The target is a tail assembly chaperone.

Target sequence: MSEKVKVTVGAKAYSFHDQSTGITIARGEERELTLRQLGSKKIQMALNSGHLRMIADKNKVEKYSASDLDKLEKKLTAQFEKGMEVAKIAKAYTLEELTLIAARHEIVAEQNDTPVTLVQALLEEFEEQSK

Starting nanobody, numbered sequentially along the chain: QVQLQESGGGLVQAGGSLRLSCAASGRTFRIIEMGWFRQAPGKEREFVAAVDWSSGSTYNADSVKGRFTISRDNAKNTVSLQMNSLKPEDTAVYYCAALALDLLTGKIQLYWGQGTQVTVSS

Modelled complex:
Amino acid sequence: MSEKVKVTVGAKAYSFHDQSTGITIARGEERELTLRQLGSKKIQMALNSGHLRMIADKNKVEKYSASDLDKLEKKLTAQFEKGMEVAKIAKAYTLEELTLIAARHEIVAEQNDTPVTLVQALLEEFEEQSK
Amino acid sequence: QVQLQESGGGLVQAGGSLRLSCAASGRTFRIIEMGWFRQAPGKEREFVAAVDWSSGSTYNADSVKGRFTISRDNAKNTVSLQMNSLKPEDTAVYYCAALALDLLTGKIQLYWGQGTQVTVSS
Repeated sequence: MSEKVKVTVGAKAYSFHDQSTGITIARGEERELTLRQLGSKKIQMALNSGHLRMIADKNKVEKYSASDLDKLEKKLTAQFEKGMEVAKIAKAYTLEELTLIAARHEIVAEQNDTPVTLVQALLEEFEEQSK
Repeated sequence: QVQLQESGGGLVQAGGSLRLSCAASGRTFRIIEMGWFRQAPGKEREFVAAVDWSSGSTYNADSVKGRFTISRDNAKNTVSLQMNSLKPEDTAVYYCAALALDLLTGKIQLYWGQGTQVTVSS
């Protein structure tokens, strides 16, 4: 099942219609849109003006429980303790996983971070804690 | 915020191939869907192809079906577009687009790259 983004009509409008995508959204209606639909010029203008607004998907955020992150972090720590090469460690995780682990340690992922740069930053944190 | 960096554009003869690449970077985010749009001079931006990040399902516009292949690398947050059998009608600025969720706030936004020029000579 593909993930989709929910959109709704802003408070100042009764409805929205885009002929190019065939999308119609009534007041109070939440509508799931694909990237193709969201890329429409009219829909983009409506999002910029507040005629439409995106709705947060907090259920997707909760996919990674604290227990899941604890398990991932335990695995990462074991790899650090074994002295594994940073590049090899990085291949075992997604950027999303490493970003969430880094956030737990107050390391904010920045523009141009990669799995390798995040593993390196986490390794430095691990080494500091081992002093 | 997510930043998108395209690469791989250029000049190519009709019938030739190009491979575009786009990498997403930034703070704590999860990609929902990534893809490509294009805009030729004097025309509206049009959809080219997209890939759903969780399922890997791909979607192509009819005009490029069978010629363009979109692919993803989840670990690098990178999407690529292999463009084969290029036609002069494919000449456009190609824009990478991404729907991404900020994992700390739950906010979702559509992000755009700055575009890369593809020119197909006859």

All structures and binding effects described here are computed predictions and would need to be confirmed by experiment.

## Variant 1: Q109R

The edit Q109R, in CDR3 of the binder, is predicted to be tolerated. Gln109 only grazes target Met54, and the arginine finds no lasting partner, although the binder shifts on the target. The starting design remains the parent sequence, the best so far and the basis for the next edit.

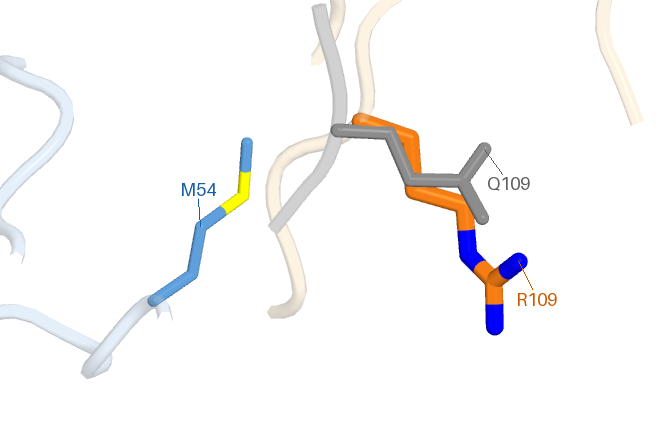
Q109R near target Met54, with the old side chain in gray, the new one in orange and the target in blue. Each close-up shows one of several predicted models, with close polar atoms joined by dashes; the text follows the consensus of the predictions, so the two can differ.

## Variant 2: K107V

K107V, also in CDR3, brings no predicted change and is not kept. Neither lysine nor valine engages the target steadily, which may explain why the positive charge is dispensable.

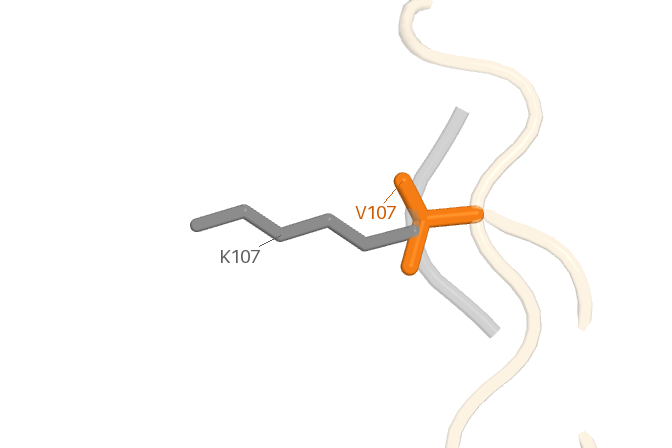
K107V, with no target residue close enough to draw.

## Variant 3: D102P

The CDR3 edit D102P is predicted to be neutral. Neither residue holds a contact, but the binder repositions, perhaps because proline restricts the loop. Binder Thr28 trades packing against target Thr99 for a hydrogen bond to the backbone of target Glu110. Binder Phe29 gains packing and a backbone hydrogen bond with target Gln111, while binder Leu101 leaves target Val61. These changes appear to cancel, and the parent sequence stands.

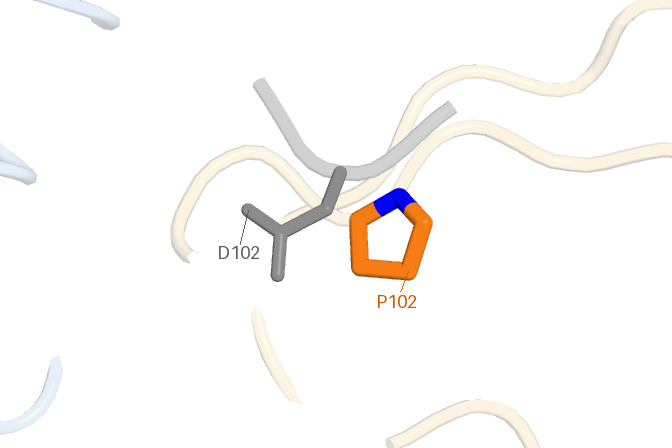
D102P, with no target residue near enough to show.

## Variant 4: S55L

In CDR2, S55L is predicted to be tolerated. Serine brushes target Ser2, whereas leucine rests against target Met1. Nonpolar contact with a probably mobile chain end seems to add little, and the edit is dropped.

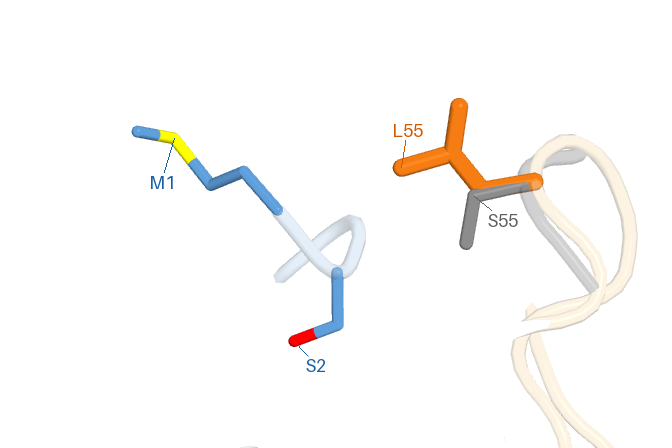
S55L beside target Met1 and Ser2.

## Variant 5: I108P

I108P, in CDR3, is predicted to be advantageous. Proline lies against target Val5 and Met54 just as isoleucine does, and binder Leu101 loses its contact with target Val61, so the contacts alone do not explain the gain. The ring may steady the loop while still offering a nonpolar surface to this hydrophobic patch. This variant becomes the parent sequence.

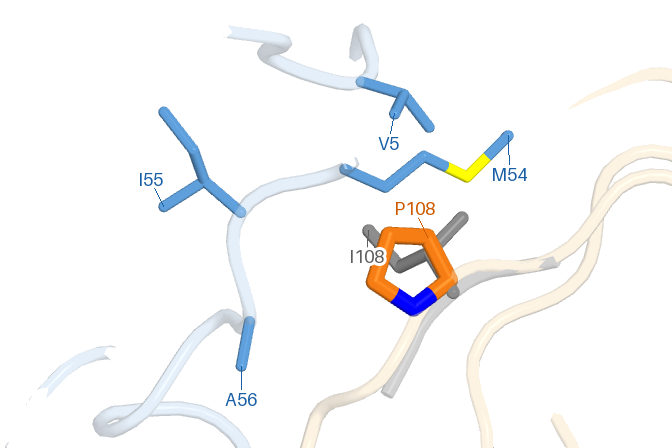
I108P with target Val5, Met54, Ile55 and Ala56.

## Variant 6: D102N

No gain or loss is predicted for D102N in CDR3, and it is set aside. Like aspartate and proline at this position, asparagine has no persistent target contact, suggesting that the negative charge matters little.

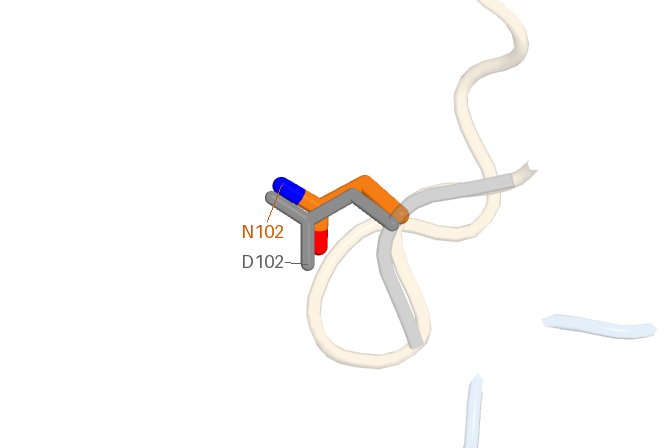
D102N, with no target residue within drawing distance.

## Variant 7: L99K

The CDR3 edit L99K is predicted to be severely damaging. Leu99 sits against target Val5 and Leu38. With lysine, the binder cannot be placed reliably, so its new contacts are unknown. A likely cause is the cost of burying a charge among nonpolar side chains. The parent sequence keeps leucine.

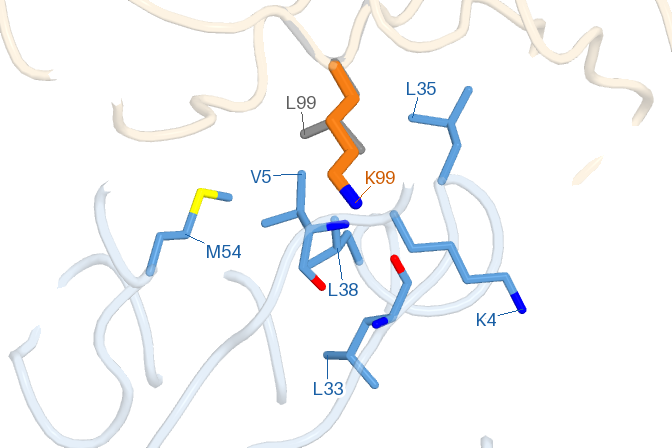
L99K overlaid on the parent's pose, with target Lys4, Val5, Leu33, Leu35, Leu38 and Met54.

## Variant 8: T105W

T105W, in CDR3, gives a predicted loss and is rejected. Threonine skims target Ala56 and Val61, while tryptophan settles against nothing. Elsewhere, binder Arg30 gains packing with target Glu96, and binder Ser54 a hydrogen bond to the backbone of target Met1. The contacts do not readily account for the loss, though the bulky ring may disturb the loop.

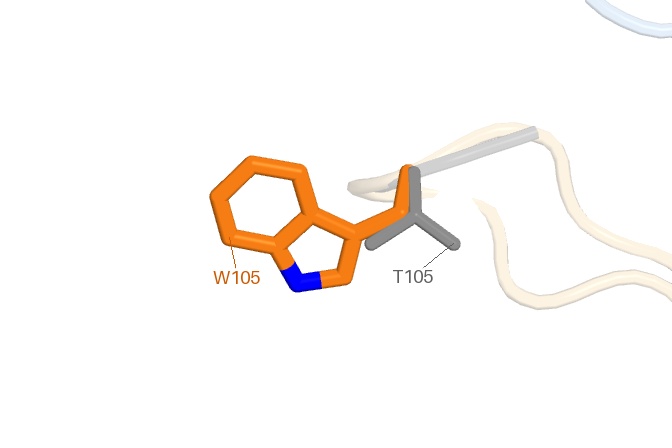
T105W, with no target residue close enough to appear.

## Variant 9: S54L

The CDR2 edit S54L is predicted to be neutral. A marginal contact with target Ser2 becomes packing against both Met1 and Ser2. As at binder position 55, covering the target's N-terminus seems to earn little, and serine stays.

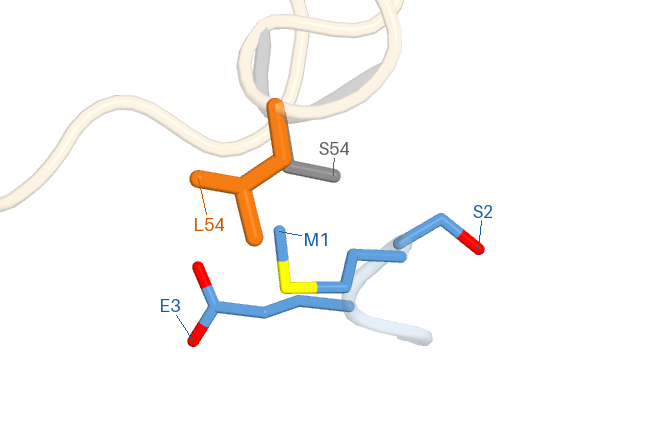
S54L near target Met1, Ser2 and Glu3.

## Variant 10: L99T

L99T in CDR3 yields a predicted gain and enters the parent sequence. Threonine keeps leucine's contact with target Val5 but no longer reaches Leu38, so extra packing is not the reason. Taken with the lysine result, this suggests a site that suits a compact, uncharged residue, possibly because it eases crowding or because a β-branched side chain fits the local backbone.

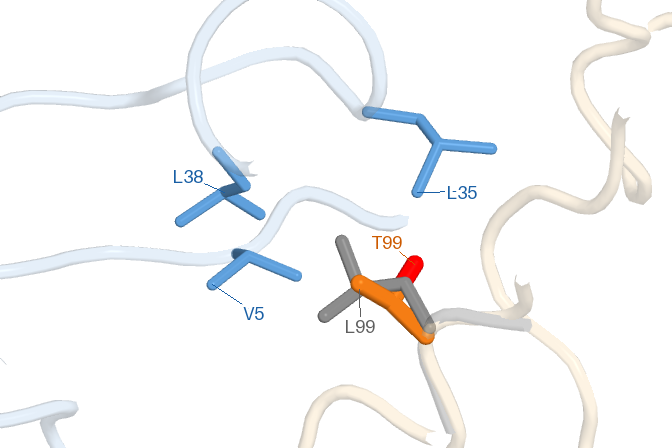
L99T with target Val5, Leu35 and Leu38.

## Variant 11: E33L

For E33L, in CDR1, the prediction is a large loss. Glu33 lies against target Leu35 and hydrogen bonds to its backbone. Leucine touches target Leu35 and Glu3 but cannot make that bond, and the binder moves. Binder Arg30 loses its salt bridge to target Glu3, binder Ile32 leaves the same residue, and binder Ala97 leaves target Leu35. Binder Thr99 reaches target Met54, but binder Asp52 now presses against the like-charged target Glu3. The backbone hydrogen bond plausibly anchors the binder's orientation, and glutamate is retained.

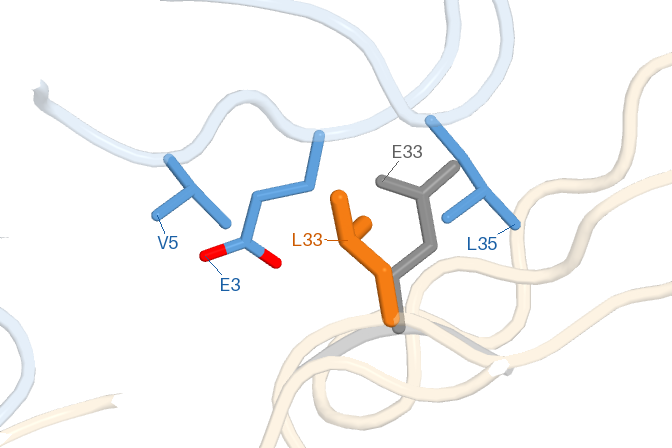
E33L beside target Glu3, Val5 and Leu35.

## Variant 12: G106V

G106V, in CDR3, is predicted to be tolerated. Glycine's backbone hydrogen bond with the backbone of target Asp57 gives way to valine packing against target Val61, and binder Pro108 picks up target Ile55. The exchange appears even, and the edit is not carried forward.

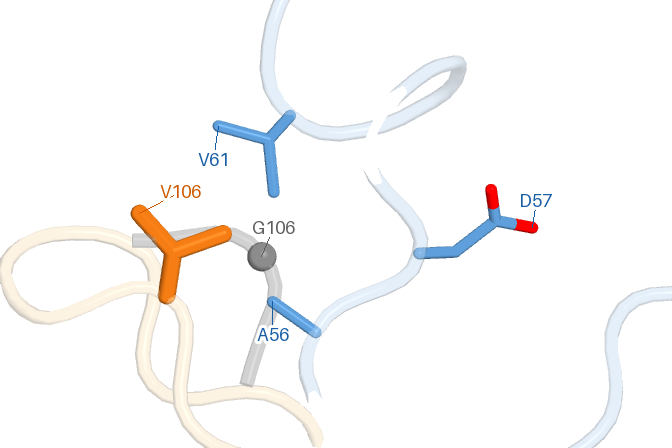
G106V with target Ala56, Asp57 and Val61.

## Variant 13: E33Q

The CDR1 edit E33Q leaves predicted binding about the same. Glutamine preserves both the packing and the backbone hydrogen bond at target Leu35, and also touches target Glu3. That glutamate loses its salt bridge with binder Arg30 but gains packing from binder Asp52 and hydrogen bonding from binder Ser54. Set beside E33L, this implies that position 33 needs hydrogen bonding more than charge. The parent sequence is unchanged.

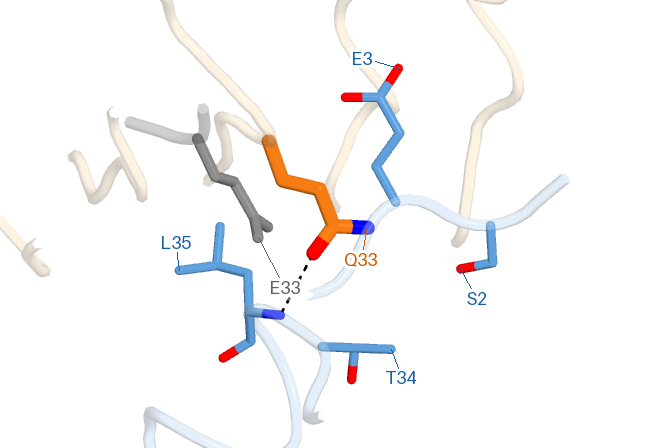
E33Q near target Ser2, Glu3, Thr34 and Leu35.

## Variant 14: T28D

T28D in CDR1 is predicted to be neutral and is not adopted. Threonine has only a faint contact with target Thr99, and aspartate has no stable one. Binder Leu103 also parts from target Glu96, apparently at little cost.

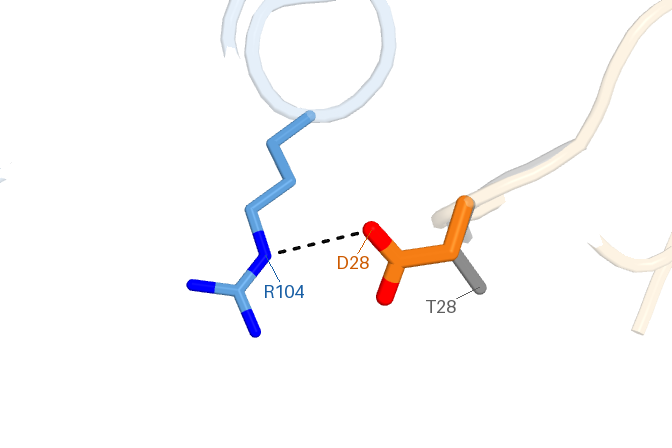
T28D near target Arg104.

## Variant 15: R30V

R30V, also in CDR1, is predicted to be tolerated. Arg30 lies against target Glu3 and forms salt bridges with Glu3 and Glu96, whereas valine scarcely reaches Glu96. Such ion pairs may contribute little when water competes for the charges. Arginine stays in the parent sequence.

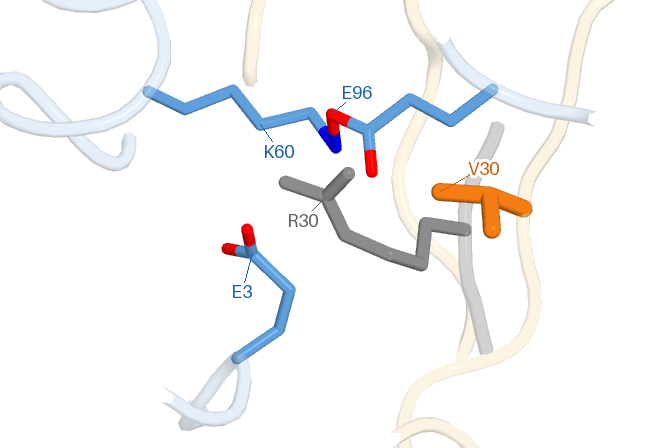
R30V with target Glu3, Lys60 and Glu96.

## Variant 16: L110F

The CDR3 edit L110F is predicted to be advantageous and is kept. Leucine contacts only target Leu38, while phenylalanine spans Leu35, Leu38, Gly39 and Gln44. Binder Trp112 gains packing and a hydrogen bond with target Gln44, and binder Pro108 reaches target Ile55. The broad ring probably covers this helical surface more fully, including the space left by Gly39's lack of a side chain.

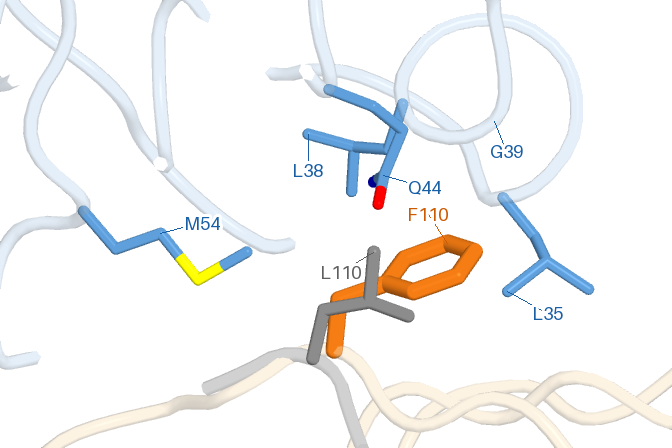
L110F with target Leu35, Leu38, Gly39, Gln44 and Met54.

## Final design and target preferences

The best design combines I108P, L99T and L110F for a large predicted gain over the start, with moderate confidence in the modelled interface.

Final sequence: QVQLQESGGGLVQAGGSLRLSCAASGRTFRIIEMGWFRQAPGKEREFVAAVDWSSGSTYNADSVKGRFTISRDNAKNTVSLQMNSLKPEDTAVYYCAATALDLLTGKPQFYWGQGTQVTVSS

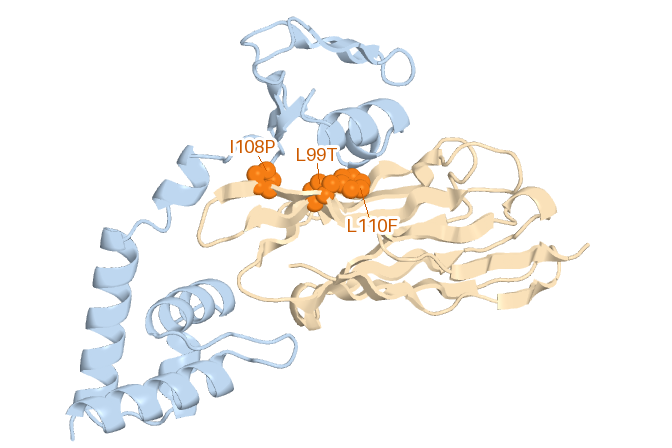
The final complex, with the target in pale blue, the binder in pale orange and the changed side chains as orange spheres.

The predictions favor a binder that covers the target's nonpolar surface at Val5, Leu35, Leu38 and Met54. In CDR3, they favor a compact, uncharged threonine at 99, a rigid proline at 108 and an aromatic ring at 110. Framework residues Phe37, Phe47 and Trp112, untested here, extend the modelled contact across target Leu35, Arg36, Gly39 and Gln44. Binder position 33 appears to need a side chain that can hydrogen bond to the backbone of target Leu35, and either glutamate or glutamine serves.

The predictions disfavor lysine at binder position 99, a nonpolar replacement such as leucine at 33 and bulky tryptophan at 105. They are largely indifferent to added packing at the target's N-terminus, to charge changes at positions without steady contacts and to the salt bridges of binder Arg30.